# Side-chain substitutions in a minibinder against a Dyadobacter LTXXQ protein

The target was an LTXXQ motif family protein from Dyadobacter.

Target sequence: MRFFAIAIFAFFVGMHQAQAQNFKAELKKLDSEIKAAYKNKKLTELEYSKLQREQDVILAAIEKAQADDIVTPDEKNKIHSKIVRSKKRLAKYKTNREVY

Starting binder sequence: QKIDMDAVFNRAKEIAAERLRSGGGAAPADEDLDDPNLSPDDLLIDIFNAAMDEVYRELLRAQQQ

Predicted starting complex, target first:
Amino acid sequence: MRFFAIAIFAFFVGMHQAQAQNFKAELKKLDSEIKAAYKNKKLTELEYSKLQREQDVILAAIEKAQADDIVTPDEKNKIHSKIVRSKKRLAKYKTNREVY
Amino acid sequence: QKIDMDAVFNRAKEIAAERLRSGGGAAPADEDLDDPNLSPDDLLIDIFNAAMDEVYRELLRAQQQ
Repeated sequence: MRFFAIAIFAFFVGMHQAQAQNFKAELKKLDSEIKAAYKNKKLTELEYSKLQREQDVILAAIEKAQADDIVTPDEKNKIHSKIVRSKKRLAKYKTNREVY
Repeated sequence: QKIDMDAVFNRAKEIAAERLRSGGGAAPADEDLDDPNLSPDDLLIDIFNAAMDEVYRELLRAQQQ
């Protein structure tokens, strides 16, 4: 009984950490894309700053969800939505830029 | 003279908080991502980004004087 309960707990903790790591990996990839777009002059300084600060908001949301023992489906949906929206914003800024 | 992005950010936070308290309910057109189910959290991000645009333009105008 005790070994089974410990294994179940470790499995849930591992799933929780793996889920949070997936979001952090996704955010890190997005951050790299934002930096590349700025380096390639596809973003203004203002647009870059807006996207960078949004990454901080998303990271904070991930870390807040990790502070709970279990990331709920609602928390997962909210984090995913923020990442998708940030990707949309990056794409919009890259196409709305008028200055070379 | 380079615009101070920390100053833009801090002032934009004040403006966004005021707009949220005043009951702003719609994403600003410049930051609307055409989402059908915009959460209050995501609306706040859009309001904040639009406030950063406003502050940045204000500082640019002041710099040209």

All structures and effects on binding described here were predicted computationally, not measured.

Step 1. The binder substitutions N49L/Y56H were predicted to improve binding. In the binder's second helix, Leu49 kept the asparagine's contact with target Lys50 and also reached Arg89, plausibly because leucine suits the hydrocarbon stems of these basic side chains. His56 lay against target Leu46, as the tyrosine had. Neither substitution could be credited alone, and both entered the working design.

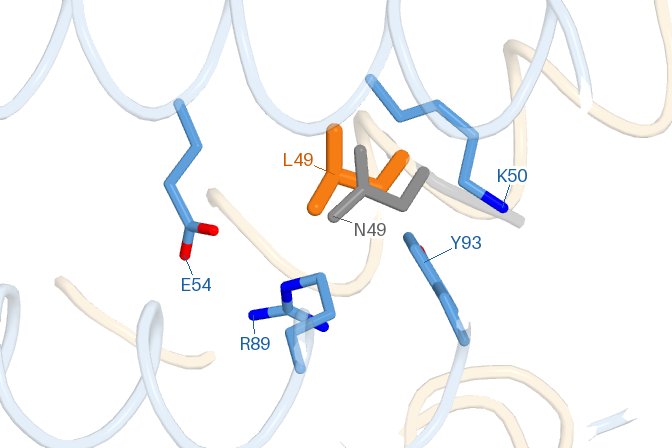
N49L is shown with target Lys50, Glu54, Arg89 and Tyr93, with the old side chain gray, the new one orange and target residues blue. Dashes in these pictures mark polar contacts in a single prediction; the discussion ignores those that don't recur across predictions.

Step 2. M5L/L49V left the ranking essentially unchanged. In the binder's first helix, Met5 had spanned target Glu45, Leu46 and Ser49, whereas leucine reached only Glu45. The shorter Val49 retained target Lys50 but lost Arg89. The reduced packing was apparently tolerated, but the pair was not adopted.

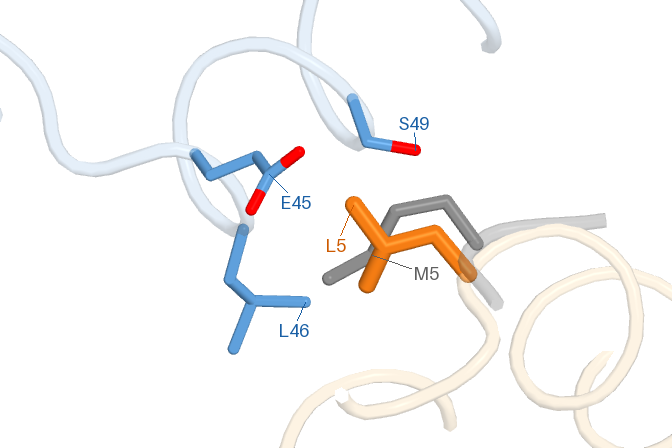
M5L is shown with target Glu45, Leu46 and Ser49.

Step 3. M5I/F9W ranked far lower than the working design. Binder Ile5 touched only target Ser49, and Trp9 replaced phenylalanine against target Arg53. The salt bridge from binder Lys2 to target Glu45 disappeared. A β-branched residue or a bulkier ring may have fitted the first helix poorly.

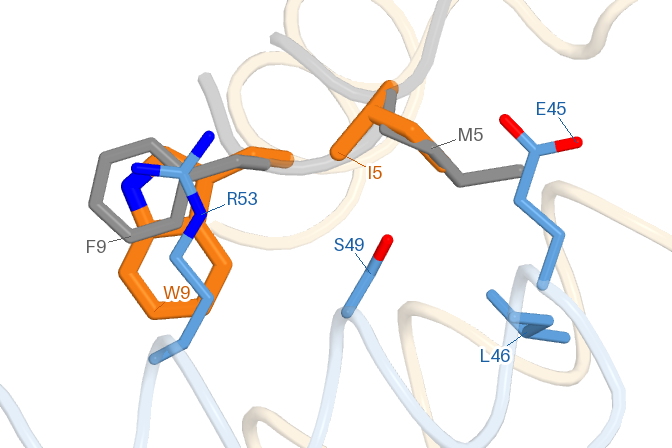
M5I and F9W are shown with target Glu45, Leu46, Ser49 and Arg53.

Step 4. With F9L/L49F, predicted binding stayed about the same. Binder Leu9 lost the ring's contact with target Arg53, and binder Asp6 lost its salt bridge to that arginine. Phe49, however, added target Glu54 to the leucine's partners and formed a backbone hydrogen bond with Lys50. Gains and losses may have canceled, and the working design stood.

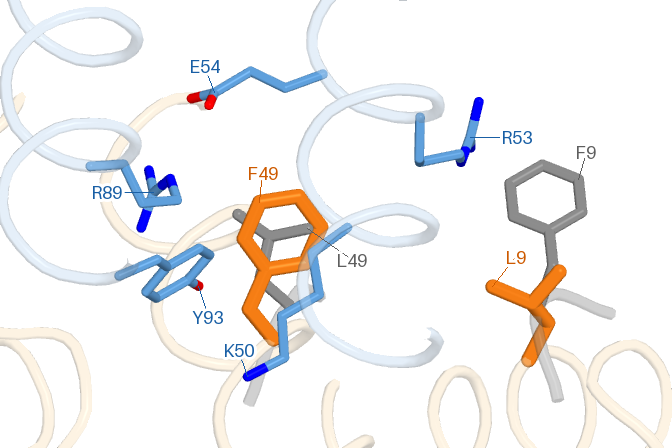
L49F and F9L are shown with target Lys50, Arg53, Glu54, Arg89 and Tyr93.

Step 5. L33W/L49H was computed to be unfavorable. In the binder's loop, Leu33 had nestled against target Arg85, Lys88 and Arg89, but tryptophan found no stable contact. Binder His49 made much the same contacts as Phe49 had, which pointed to the loop as the likelier source of the loss.

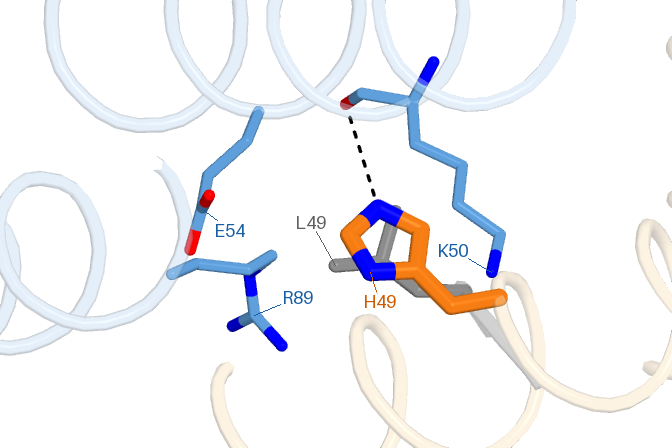
L49H is shown with target Lys50, Glu54 and Arg89.

Step 6. L33N/D46K ranked worse. Binder Asn33 made none of the leucine's contacts. In the second helix, binder Asp46 had formed salt bridges with target Arg85 and Arg89, and lysine abolished them. A positive charge was probably ill suited to this basic patch.

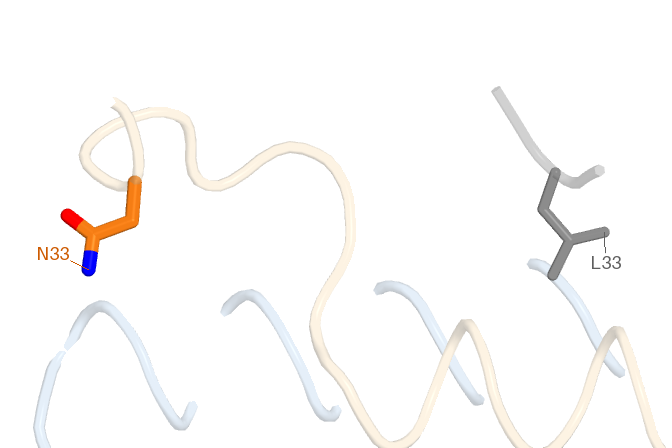
L33N is shown with the old binder superimposed on the new pose and no target residue near enough to draw.

Step 7. E31W/D53K was predicted to impair binding severely. Binder Glu31 had paired with target Lys50 and Arg89 and hydrogen-bonded to Tyr93, whereas tryptophan merely grazed Arg85. Binder Lys53 replaced an aspartate's salt bridge to target Lys50 with a like charge. Lys50 thus lost both acidic partners, a plausible cause of the decline.

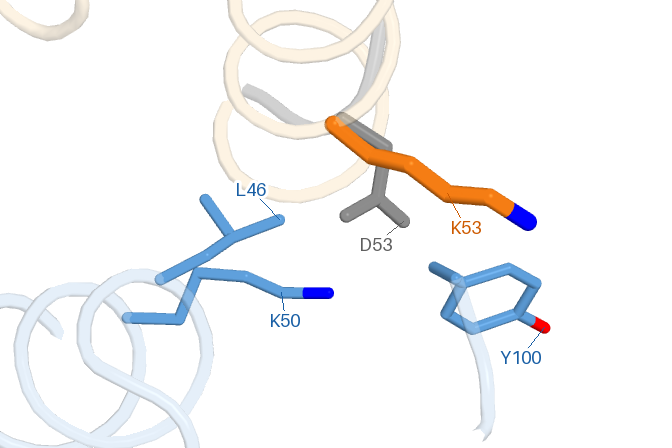
D53K is shown with target Leu46, Lys50 and Tyr100.

Step 8. Although chemically conservative, I3V/D30E ranked lower. Binder residue 3 only brushed target Glu45 in either form. In the loop, Asp30 had made a backbone hydrogen bond with target Lys92, and Glu30 had no lasting contact. The longer side chain may have altered the loop's conformation.

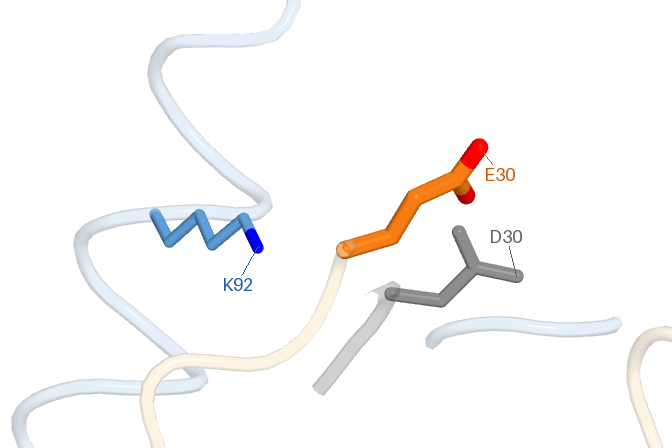
D30E is shown with target Lys92.

Step 9. F9Y/E31R ranked higher. Binder Tyr9 kept an aromatic ring against target Arg53. Arg31 gave up the glutamate's contacts, and Asp30 lost its hydrogen bond, but neighboring binder Asp32 took over the salt bridges to target Lys50 and Arg89. Any benefit from Arg31 was therefore probably indirect, and it could not be separated from that of Tyr9. Both joined the working design.

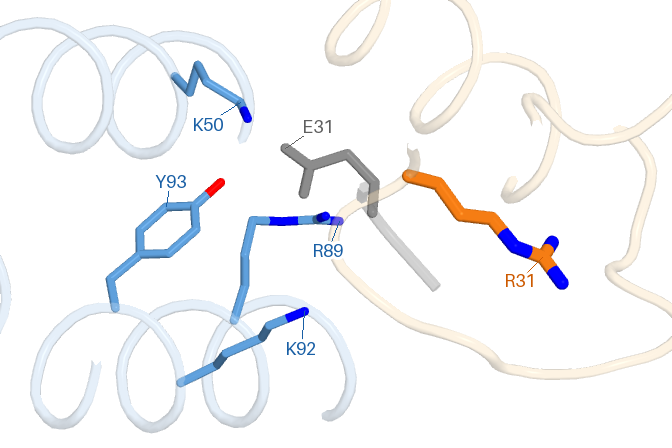
E31R is shown with target Lys50, Arg89, Lys92 and Tyr93.

Step 10. D35N/S39T was predicted to impair binding relative to the new working design. In the binder's loop, Asp35 had formed salt bridges with target Arg85 and Lys88, while neutral asparagine only skimmed Ser81. Thr39 reached target Lys78, where serine had no persistent contact. This apparently did not offset the lost charge pairs, which included those of binder Asp32.

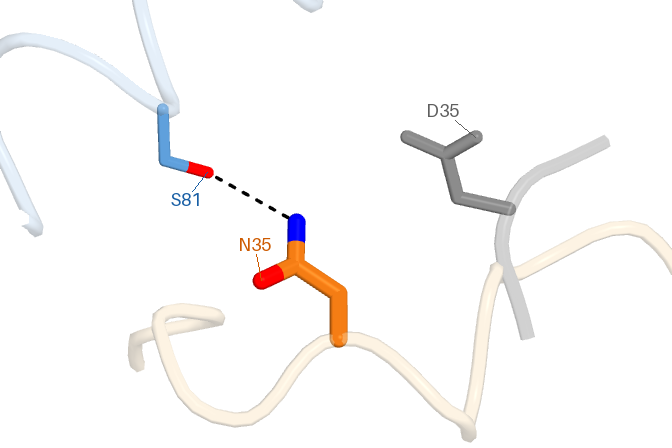
D35N is shown with target Ser81, the old binder superimposed on the new pose.

Step 11. S39T/I45T ranked worse. Binder Thr39 touched target Lys78 and hydrogen-bonded to Lys82. In the second helix, however, binder Ile45 had rested against target Glu54, Val57 and Lys82, and the smaller, polar threonine scarcely reached the first two. Lost nonpolar packing may have contributed, as may the renewed loss of binder Asp32's salt bridges.

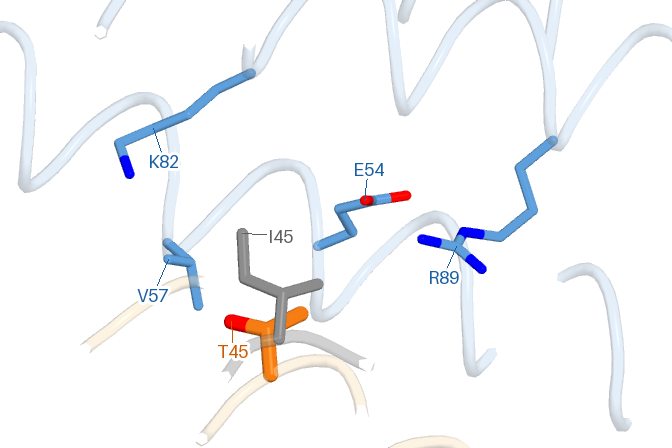
I45T is shown with target Glu54, Val57, Lys82 and Arg89.

Step 12. L38Y/D53A was computed to be strongly unfavorable. In the binder's loop, Tyr38 made fuller contact with target Arg85 than leucine had, but Ala53 could not form a salt bridge with target Lys50. The binder shifted its pose and Asp32 also released Lys50, suggesting that acidic partners for this lysine helped position the binder.

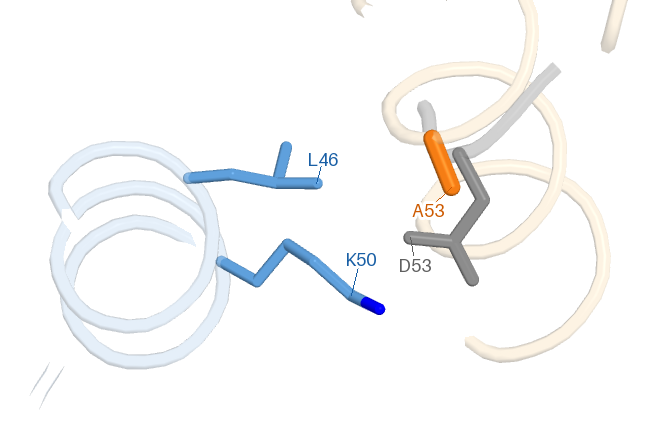
D53A is shown with target Leu46 and Lys50.

Step 13. The S39T/V55A variant ranked lower. Binder Thr39 again engaged target Lys78 and Lys82, while residue 55, in the second helix, had no stable target contact before or after. Binder Asp35 lost its salt bridge to target Lys88, and binder Ile45 lost contact with Lys82. The new threonine contacts may have come at the expense of existing ones.

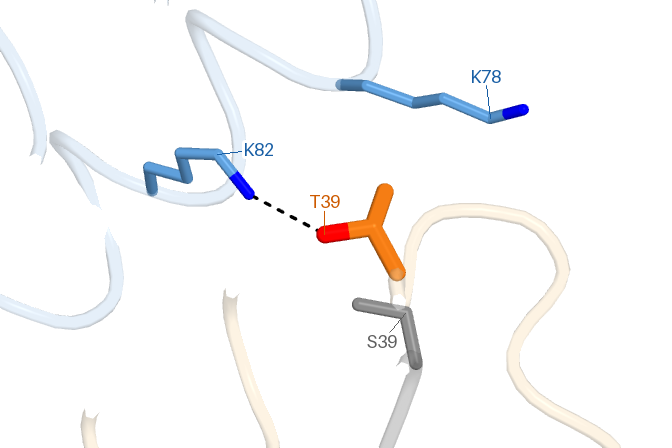
S39T is shown with target Lys78 and Lys82, the old binder superimposed on the new pose.

Step 14. L38Y/S39T was computed to be unfavorable. Binder Tyr38, like the leucine, made only glancing contact with target Arg85, and Thr39 met Lys78 and Lys82. Binder Asp32 lost its salt bridges to target Lys50 and Arg89, suggesting that new contacts at this end of the loop were a poor exchange for those farther back.

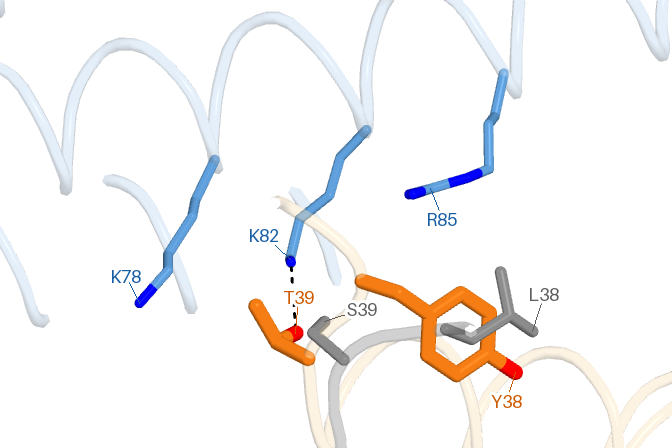
S39T and L38Y are shown with target Lys78, Lys82 and Arg85, the old binder superimposed on the new pose.

Step 15. Y9F/H56E ranked much worse. Binder Phe9 still lay against target Arg53 and Glu56 against target Leu46, so their contacts did not explain the size of the drop. Phe9 had been tolerated earlier, casting suspicion on a carboxylate placed beside nonpolar Leu46 and near target Glu45, although H56E was not tested alone.

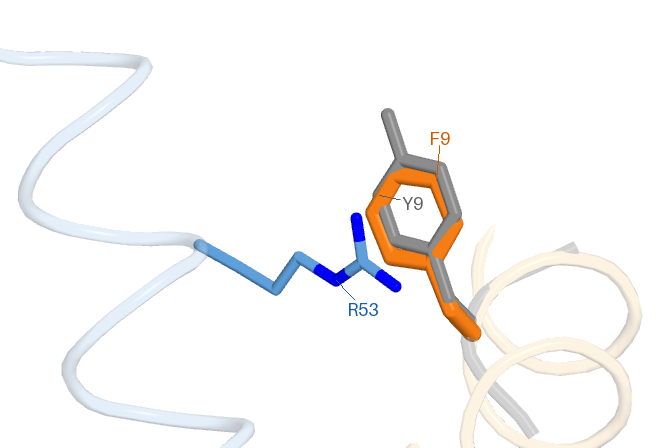
Y9F is shown with target Arg53.

Step 16. M5K/L33E was predicted to impair binding greatly. Binder Lys5 gained a salt bridge with target Glu45 but gave up the methionine's packing, and Glu33 made no sustained contact. The pose shifted, and binder Asp32 lost its salt bridges. Charged side chains appeared to be poor replacements for this nonpolar pair.

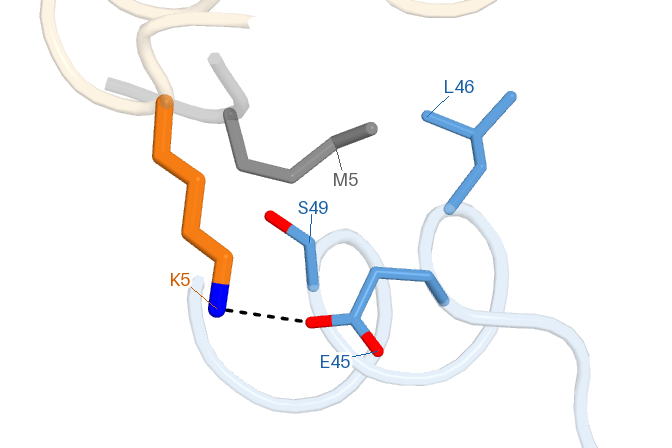
M5K is shown with target Glu45, Leu46 and Ser49.

Step 17. L33D/D46Q ranked far lower. Binder Asp33 failed to engage the basic target residues that leucine had touched, and neutral Gln46 lost the salt bridges to target Arg85 and Arg89. The binder moved, and Asp32's salt bridges broke as well. As in step 6, removing packing and negative charge together probably loosened the hold on these arginines.

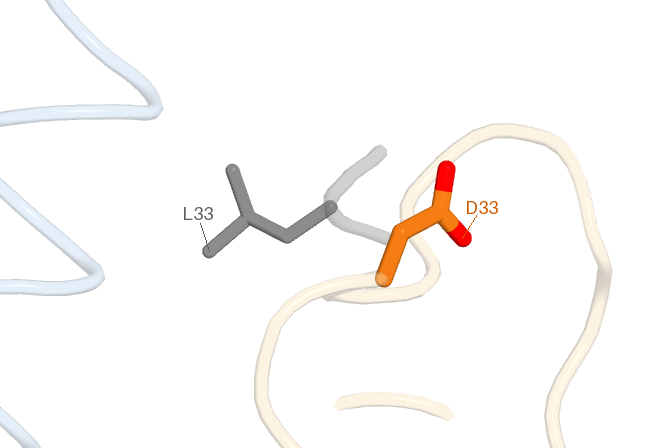
L33D is shown with the old binder superimposed on the new pose and no target residue within drawing distance.

Step 18. D35N/D53A was computed to be unfavorable. Binder Asn35 lost the salt bridges to target Arg85 and Lys88, and Ala53 lost the one to Lys50. Other binder acids stepped in, with Asp30 pairing with Lys50 and Asp32 and Asp42 with Arg85. This may have limited the loss relative to step 12, which also contained D53A.

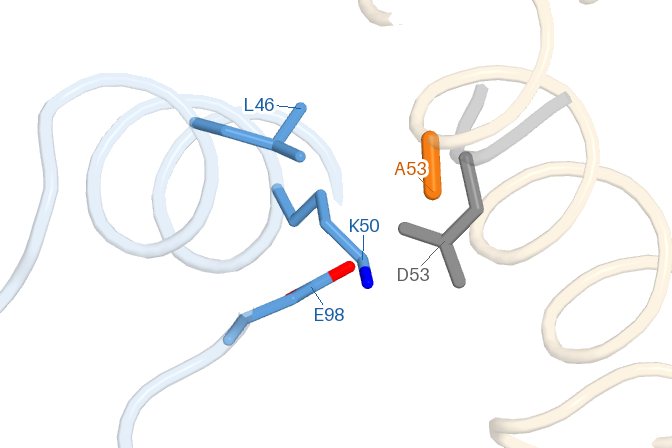
D53A is shown with target Leu46, Lys50 and Glu98.

Step 19. L33E/L38I ranked worse. This time binder Glu33 formed a salt bridge with target Lys88, Ile38 leaned on target Arg85, and Asp30 replaced Asp32 as the partner of target Lys50 and Arg89. Even a complementary charge at position 33 seemed unable to make up for the leucine's broad packing.

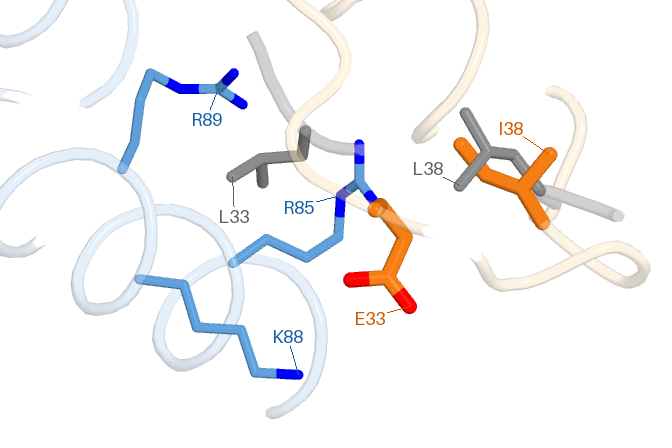
L33E and L38I are shown with target Arg85, Lys88 and Arg89.

The best design overall was the working design from step 9, carrying F9Y/E31R/N49L/Y56H. It ranked higher than the starting binder, and its interface was predicted with confidence.

Final binder sequence: QKIDMDAVYNRAKEIAAERLRSGGGAAPADRDLDDPNLSPDDLLIDIFLAAMDEVHRELLRAQQQ

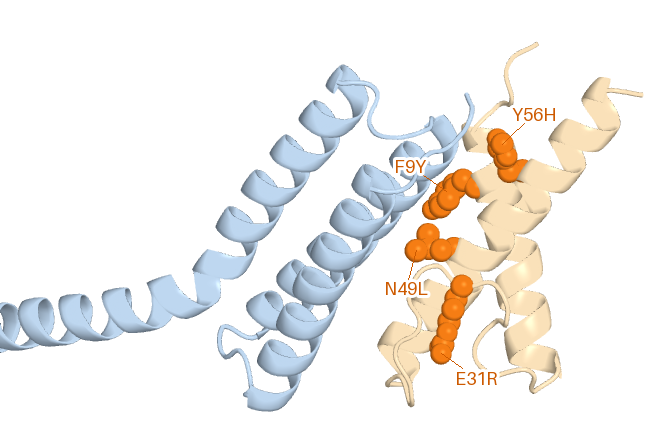
The final complex is shown with the target pale blue, the binder pale orange and the side chains that differ from the start as orange spheres.

On this largely basic, helical surface, the predictions favored well-placed acids. Binder Asp32 and Asp53 paired with target Lys50, Asp32 and Asp46 with Arg89, and Asp35 and Asp46 with Arg85. Binder Asp35 also reached target Lys88, while Asp6 paired with Arg53 and Asp41 with Lys78 and Lys82.

The predictions also favored nonpolar packing among these charges, with binder Leu33 against target Arg85, Lys88 and Arg89, and binder Ile45 near target Val57. Binder Met5, Tyr9, Phe48, Leu49, Met52 and His56 covered the target from Glu45 to Arg53. Position 49 appeared tolerant of nonpolar side chains of different sizes.

Because substitutions were made in pairs, individual effects remained inferences. The predictions argued against replacing binder Leu33, removing the negative charge at 35, 46 or 53, and introducing Thr39 or Thr45. Variants with Ile5, Lys5, Trp9 or Glu56 also ranked poorly, as did those in which Asp32 lost its salt bridges to target Lys50 and Arg89.